An arginine on a loop of the target, an RNA-binding protein from Alphaproteobacteria, meets both an aspartate and a lysine of the starting nanobody. Beside it lie strands with exposed valines, then another loop bearing a leucine and an aspartate. All structures here are models, and every effect on binding is a prediction drawn from them rather than a measurement.

Target: MSDRLRLDKWLWHARFFKTRGLAQDIIQSGRMRVNGDKIHKSSREIGKGDVLTFPQADRVRVIRVIGIPLRRGSAPEAQIHYEDLDPIPSRMPEDPDAVSFPPPDA

Starting nanobody: QVQLQESGGGLVQAGGSLRLSCAASGSISGAILMGWYRQAPGKQRELVAAISRSGSTIYANSVKGRFTISRDNAANTVYLQMNSLKPEDTAVYYCNVKEPGPGLLVDDYWGQGTQVTVSS

Computed backbone of the complex, before any changes:
């Protein structure tokens, strides 16, 4: 299993953009950062542990790469390959474990 | 504008500890990431650690388990606790804040840098 993938393909497989071309446009415009550094090459390879910063829709995303999606699958399939480090704060979940019983069966 | 003041650098023997501080002169509530980069002589500047506004932490593999980033919202300050220091950690350490601006362009704010030197 490859431990790296082209950034444009990764963004498309992970469902951040509807097409690979849209991902390429964002990268080539210089709005993409990998580990804080601006990059312009859509062929730049990334892997587990890299942190991506980029505009999507009406906000800037901060995303940690957890894995390499082998294909553009469903949203739940895509979501296991990254961690959102700056999620939308429209409703912050309360911590159920702070005031609740032991967690349900693992 | 956000202005950043680092402190806590210095000379320390291998195996020792240092605590870096970065005080911001303005609100950092809009910052998506705050943290530390380092640049050793002849090398490119690299991310060391960062903390998102949600509290998620990011560490370079070379420092994981040895360094801890934290923030104190009341003091408007970000800290980097550096334990088990190695000569390879010798670098200028820069505080960095990333904040989205108009057009979703991310602005970087940088401190002046603080030298950390780890001797054997």
């Amino acid at each position: 299993m490859s431990d790296r993938l082209r950034l444009d393909k990764w963004l498309w497989h992970a469902r951040f953009f509807k097409t690979r071309g849209l991902a390429q446009d964002i990268i080539q415009s210089g709005r993409m950062r990998v580990n804080g550094d601006k990059i312009h090459k859509s062929s730049r390879e990334i892997g587990k542990g890299d942190v991506l910063t980029f505009p999507q829709a009406d906000r800037v995303r901060v995303i940690r790469v957890i894995g390499i999606p082998l294909r553009r699958g469903s949203a739940p399939e895509a979501q296991i390959h990254y961690e959102d480090l700056d999620p939308i704060p429209s409703r912050m979940p309360e911590d159920p474990d702070a005031v609740s019983f032991p967690p349900p069966d693992a | 504008q956000v202005q950043l003041q680092e402190s806590g650098g210095g000379l320390v023997q291998a195996g020792g500890s240092l605590r870096l501080s970065c005080a911001a002169s303005g609100s950092i509530s809009g910052a998506i990431l705050m943290g530390w980069y380092r640049q050793a002589p002849g090398k490119q500047r690299e991310l060391v650690a960062a903390i998102s506004r949600s509290g998620s932490t990011i560490y370079a593999n070379s420092v994981k388990g040895r360094f801890t980033i934290s923030r104190d919202n009341a003091a408007n300050t970000v800290y980097l606790q550096m334990n088990s220091l190695k000569p390879e950690d010798t670098a200028v350490y820069y505080c960095n804040v990333k904040e989205p601006g108009p057009g979703l362009l991310v602005d970087d704010y940088w401190g002046q840098g603080t030298q950390v030197t780890v001797s054997s």

Numbering is sequential along each chain, not by an antibody scheme. Mutations are always in the binder, and each candidate is compared with the template, the best design so far.

## Candidate 1

p.Leu105His/p.Asp108Ser is predicted to be strongly deleterious. In the template's CDR3, Leu105 rests against target Arg31, and Asp108 forms a salt bridge with target Arg33. Serine cannot supply that charge, but the candidate has no reliable pose in which to trace the loss.

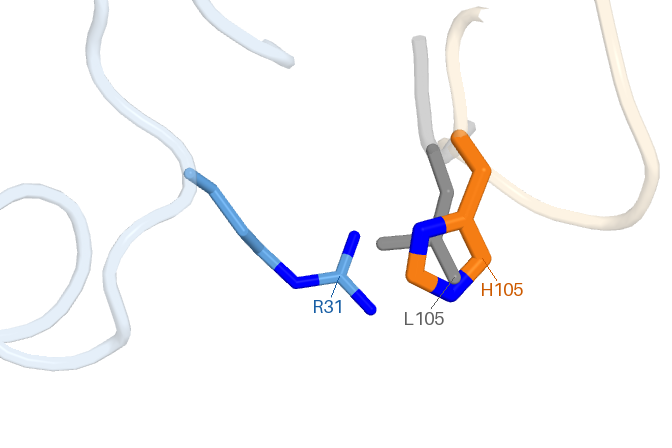
p.Leu105His overlaid on the template pose near target Arg31, with the old side chain gray, the new one orange and the target blue. Throughout, dashed lines are the polar contacts of just the one model drawn; the discussion ignores those that don't recur across predictions.

## Candidate 2

p.Ile58Ala/p.Leu105Asn/p.Asp108Lys gives a large predicted loss. No dependable binding mode emerges. Alanine shortens the CDR2 side chain that covered target Val51 and Leu85, asparagine replaces a nonpolar contact with target Arg31, and lysine could repel target Arg33.

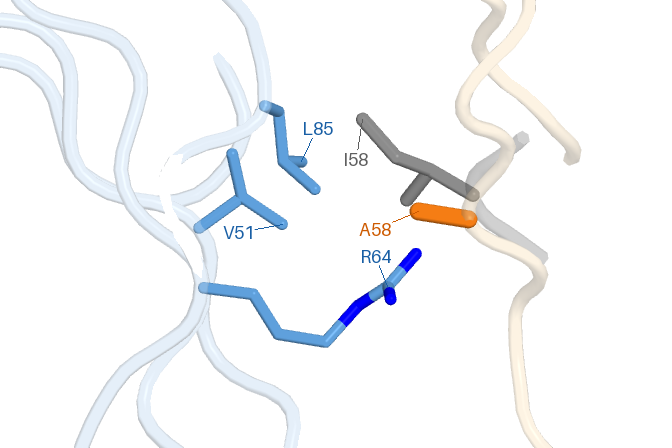
p.Ile58Ala overlaid on the template pose, with target Val51, Arg64 and Leu85.

## Candidate 3

p.Ile58Asn/p.Gly103Glu is predicted to be harmful. Binder Asn58 keeps target Val51 and hydrogen-bonds to Arg64, but leaves Leu85. In CDR3, where glycine only grazed target Arg31, Glu103 bonds to it through the backbone. The new polar contacts may not repay the lost hydrophobic one.

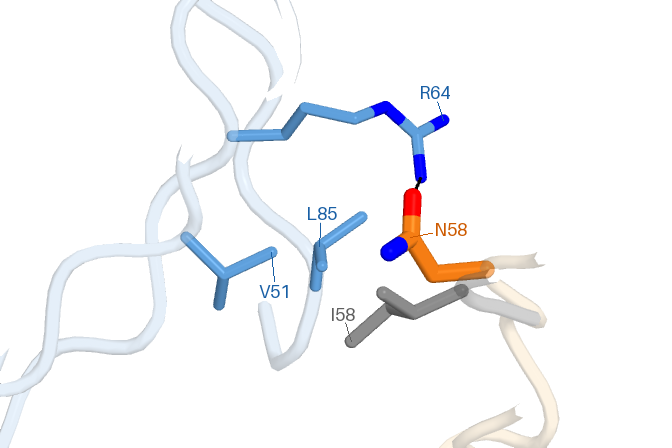
p.Ile58Asn with target Val51, Arg64 and Leu85.

## Candidate 4

p.Leu105Gly/p.Asp108Ser is predicted to be very harmful. The model cannot place this binder with confidence. Glycine offers target Arg31 no side chain, and serine again removes the charge facing target Arg33; either could matter.

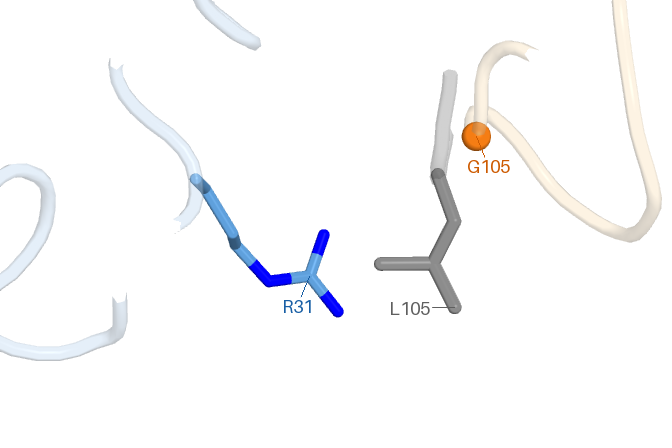
p.Leu105Gly overlaid on the template pose, with target Arg31.

## Candidate 5

For p.Ile58Trp/p.Lys98Ser/p.Asp108Gln, the predicted loss is large, with no trustworthy pose. Serine removes the CDR3 lysine that touched target Gly36 and sat near the like charge of Arg33, but glutamine gives up the salt bridge to that arginine. Tryptophan may also crowd target Val51 and Leu85.

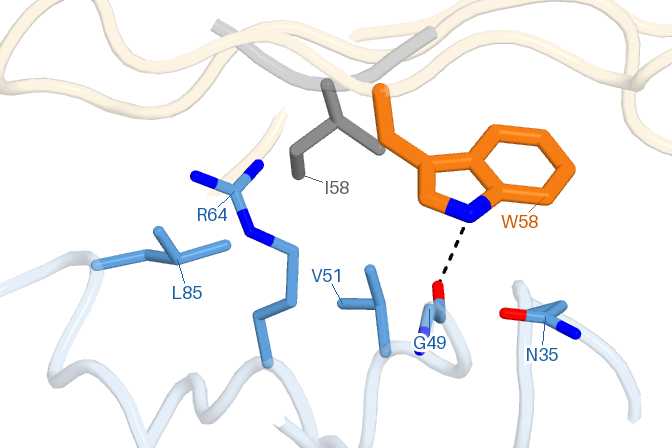
p.Ile58Trp with target Asn35, Gly49, Val51, Arg64 and Leu85.

## Candidate 6

p.Arg53Tyr/p.Ile58Phe/p.Asp108Leu is predicted to be highly deleterious. Its placement is uncertain. The mutations remove the charges that paired CDR2 Arg53 with target Asp86 and binder Asp108 with target Arg33, while putting a bulky ring beside target Val51.

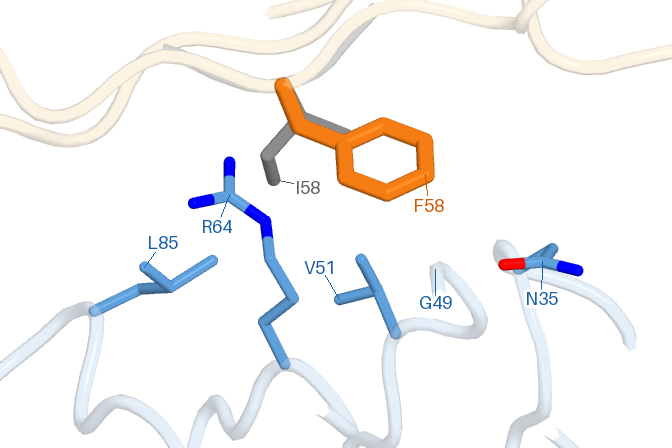
p.Ile58Phe overlaid on the template pose, with target Asn35, Gly49, Val51, Arg64 and Leu85.

## Candidate 7

p.Ser56Ile/p.Ile58Val is predicted to be beneficial. Binder Ser56 touched target Leu85, whereas isoleucine reaches Pro87 too, plausibly burying more nonpolar surface. The smaller Val58 trades target Val51 and Leu85 for Arg64.

Nearby, binder Ile32 moves from target Val60 to Asp86, and binder Leu33 from target Val62 to Leu85. Framework Tyr37 gains target Asn35, while binder Ser54 loses its bond to the target Leu85 backbone. The mutations cannot be credited separately, and both enter the new template.

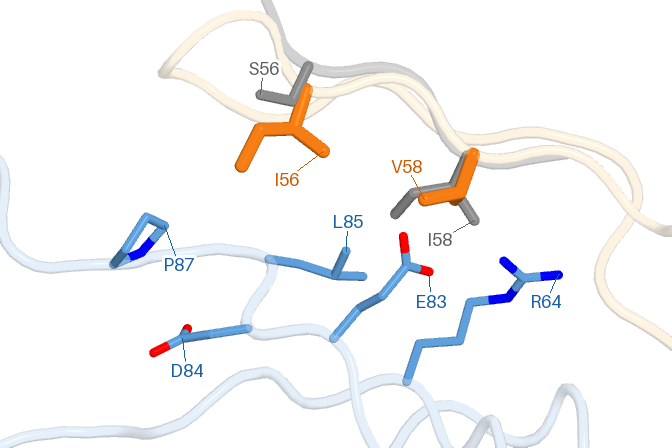
p.Ile58Val/p.Ser56Ile with target Arg64, Glu83, Asp84, Leu85 and Pro87, the old binder overlaid on the new pose.

## Candidate 8

p.Leu33Phe/p.Tyr59Lys brings a large predicted loss and no settled pose. Phenylalanine may be too bulky where CDR1 Leu33 met target Leu85. Binder Tyr59 bonded to target Arg64 through its backbone, and lysine could bring an unwelcome positive charge there.

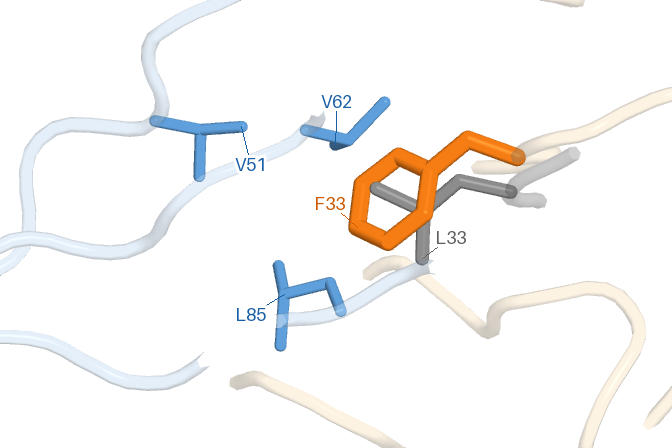
p.Leu33Phe with target Val51, Val62 and Leu85.

## Candidate 9

p.Ile32Val/p.Ile56Thr/p.Tyr59Gly is predicted to be strongly harmful. Binder Val32 retains target Val62 and Asp86, Gly59 keeps the backbone bond to target Arg64, and Val58 gains target Leu85. The smaller, polar Thr56, however, loses hold of target Leu85 and Pro87, a plausible but unisolated cause.

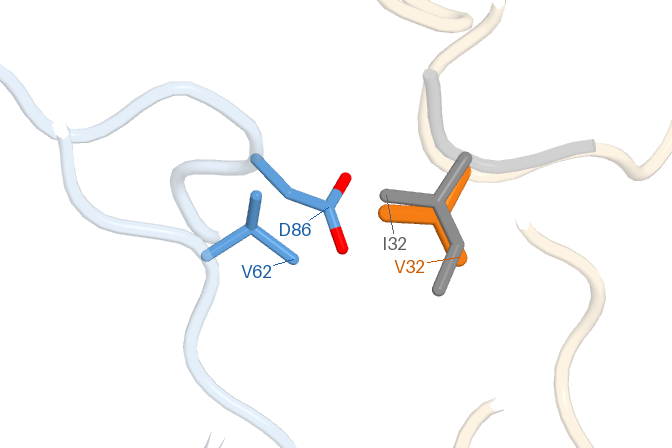
p.Ile32Val with target Val62 and Asp86.

## Candidate 10

p.Leu105Trp/p.Val106Ile is predicted to be markedly deleterious. Binder Trp105 adds target Gly30 to Arg31. In CDR3, Ile106 keeps valine's backbone bond to target Arg33 and its contacts with Thr53 and Val60, and also leans on Arg33.

Binder Ile32 and Leu33 shift back to target Val60 and Val62, binder Ser52 gains target Leu85, and framework Arg45 loses its bond to the target Asn35 backbone. These contacts do not explain the loss.

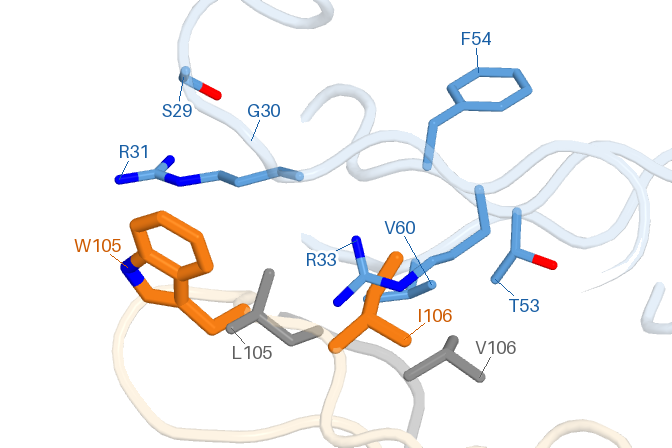
p.Val106Ile/p.Leu105Trp with target Ser29, Gly30, Arg31, Arg33, Thr53, Phe54 and Val60.

## Candidate 11

With p.Ser54Arg/p.Leu105Trp comes a large predicted loss. Binder Ser54 only skimmed target Leu85 and Pro87; arginine forms a salt bridge with Asp86, bonds to the Pro87 backbone and touches Pro89. Binder Trp105 and the surrounding shifts match candidate 10. The shared tryptophan is a suspect, though its contacts show no fault.

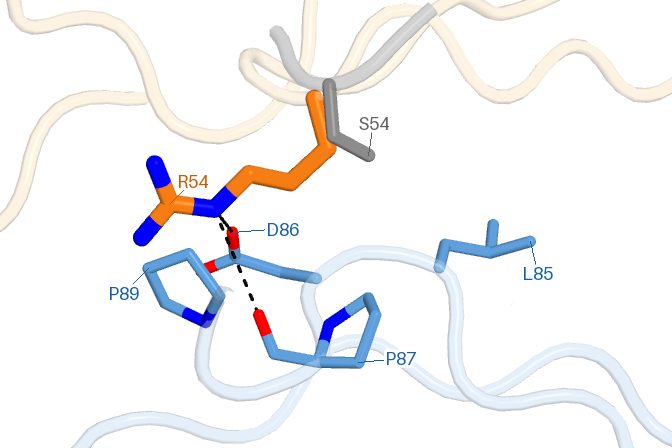
p.Ser54Arg with target Leu85, Asp86, Pro87 and Pro89.

## Candidate 12

p.Lys98Ser/p.Gly103Asp/p.Val106His is predicted to be very harmful. Binder Ser98 loses lysine's contact with target Thr53, and Asp103 loses glycine's backbone bond to target Arg31. Binder His106 still bonds to target Arg33 but leaves Thr53 and Val60, suggesting that this patch prefers an aliphatic partner.

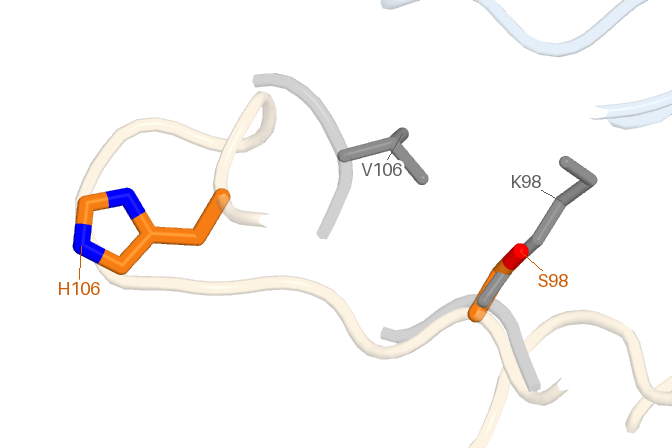
p.Val106His/p.Lys98Ser, the old binder overlaid on the new pose, with no target residue near enough to draw.

## Candidate 13

p.Pro100Ala/p.Val106Ile yields a large predicted loss. Binder Ala100 touches target Val60, where the template's proline had no lasting contact, and Ile106 behaves as before. The contacts offer no clear cause; proline may help hold CDR3 in shape.

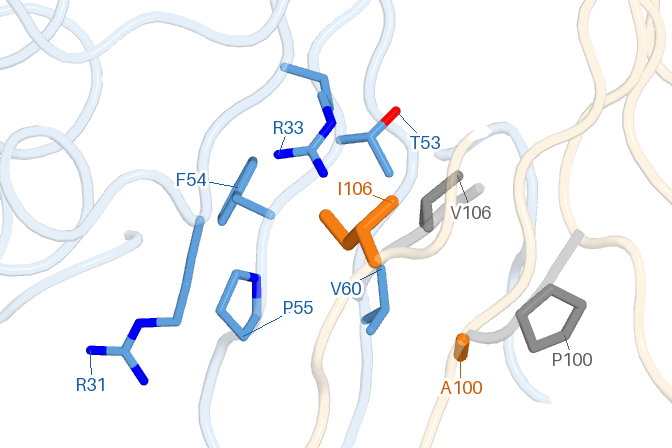
p.Val106Ile/p.Pro100Ala with target Arg31, Arg33, Thr53, Phe54, Pro55 and Val60.

## Candidate 14

p.Ser54Val/p.Val106Tyr/p.Asp108Leu is predicted to be severely deleterious. No convincing pose is found. Valine replaces a serine that scarcely reached the target, tyrosine may crowd target Thr53 and Val60, and leucine removes the aspartate that touched target Gly36 and paired with Arg33.

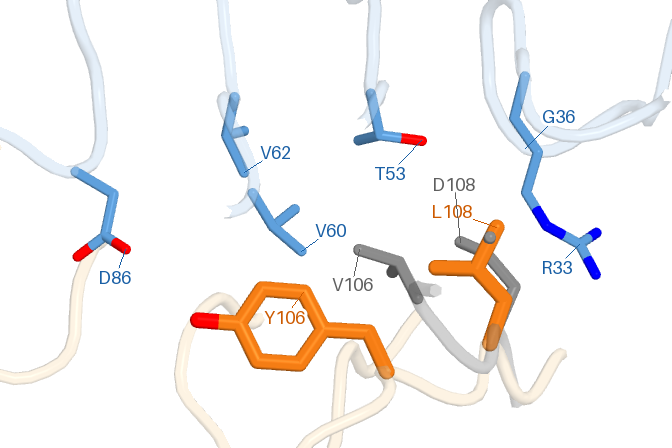
p.Val106Tyr/p.Asp108Leu overlaid on the template pose, with target Arg33, Gly36, Thr53, Val60, Val62 and Asp86.

## Candidate 15

p.Glu99Phe/p.Val106Ile is predicted to be harmful. Neither glutamate nor phenylalanine at CDR3 position 99 steadily contacts the target, and binder Ile106 again adds packing against target Arg33. The contacts leave this loss unexplained.

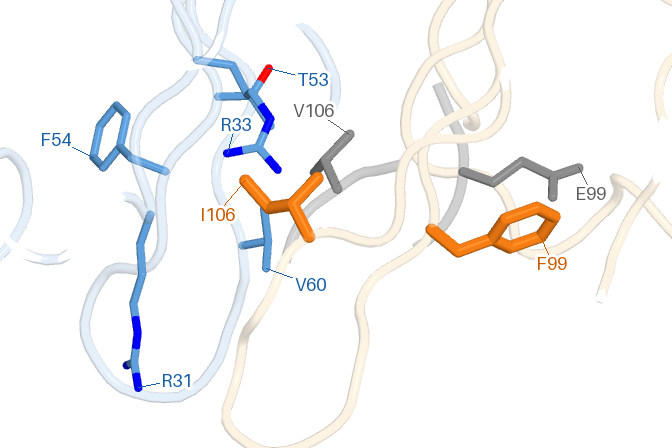
p.Val106Ile/p.Glu99Phe with target Arg31, Arg33, Thr53, Phe54 and Val60.

## Candidate 16

For p.Leu33Tyr/p.Arg53Phe/p.Leu105Phe, a large loss is predicted, and the pose is unresolved. Rings replace the leucines that met target Leu85 and Arg31, and the arginine paired with target Asp86. Added bulk or lost charge could be responsible.

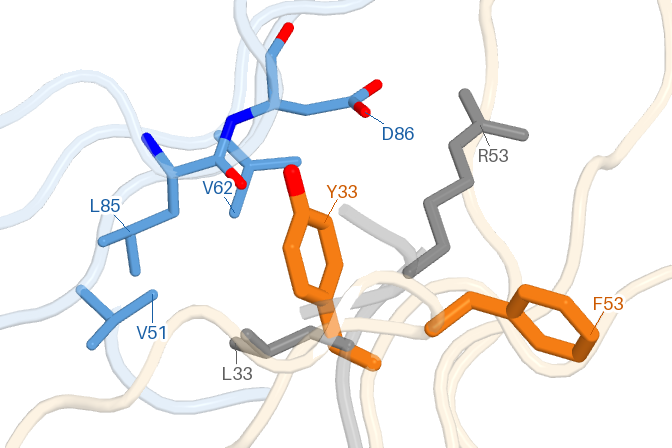
p.Leu33Tyr/p.Arg53Phe overlaid on the template pose, with target Val51, Val62, Leu85 and Asp86.

## Candidate 17

p.Ser54Arg/p.Lys98Gln/p.Val106Ile is predicted to be helpful. Binder Arg54 again engages target Asp86, Pro87 and Pro89, and Ile106 adds packing on target Arg33. Binder Gln98 hydrogen-bonds to target Thr53, which lysine only touched, and removes a positive charge from an arginine-rich area. CDR1 returns to target Val60 and Val62, while framework Leu47 gains target Asn35 and Arg45 loses its bond there.

Binder Arg54 and Ile106 also appeared in losing candidates, so the gain may depend on glutamine or on the combination. All three mutations are kept.

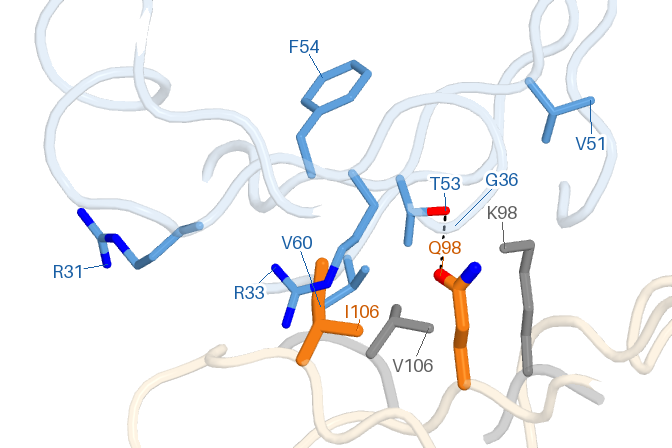
p.Val106Ile/p.Lys98Gln with target Arg31, Arg33, Gly36, Val51, Thr53, Phe54 and Val60.

## What this target wants

Candidate 17 is the best design overall, carrying p.Ser54Arg/p.Ser56Ile/p.Ile58Val/p.Lys98Gln/p.Val106Ile. Its interface is modelled with confidence, and its predicted gain over the start is large.

Final nanobody: QVQLQESGGGLVQAGGSLRLSCAASGSISGAILMGWYRQAPGKQRELVAAISRRGITVYANSVKGRFTISRDNAANTVYLQMNSLKPEDTAVYYCNVQEPGPGLLIDDYWGQGTQVTVSS

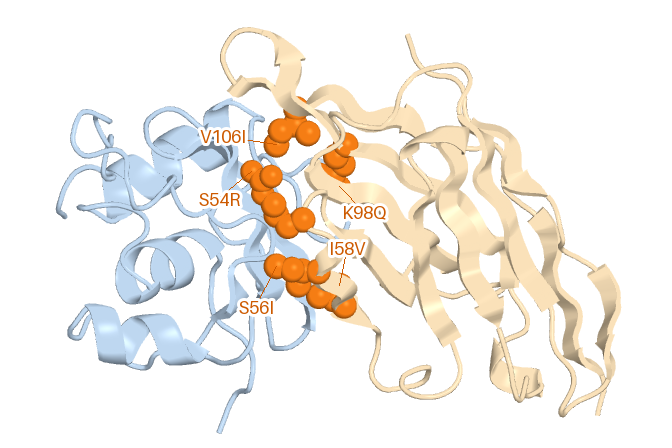
The final complex, with the target pale blue, the binder pale orange and the mutated side chains as orange spheres.

The predictions favor complementary charges around an aliphatic center. Binder Asp108 pairs with target Arg33, binder Arg53 and Arg54 with target Asp86, and framework Arg45 with target Asp37. Binder Ile32, Leu33, Leu104 and Ile106 cover the patch around target Val60 and Val62, and binder Leu105 rests on target Arg31. Target Leu85 suits the nonpolar Ile56 and Val58 of the binder, while target Thr53 suits a neutral hydrogen-bonding partner such as binder Gln98.

They disfavor replacing binder Asp108, Arg53 or Pro100, putting a polar residue in place of Ile56, and adding aromatic bulk at binder positions 33, 58, 105 or 106. Every candidate that replaced Asp108 lacks a reliable pose, but no mutation was tested alone, so each of these preferences remains an inference.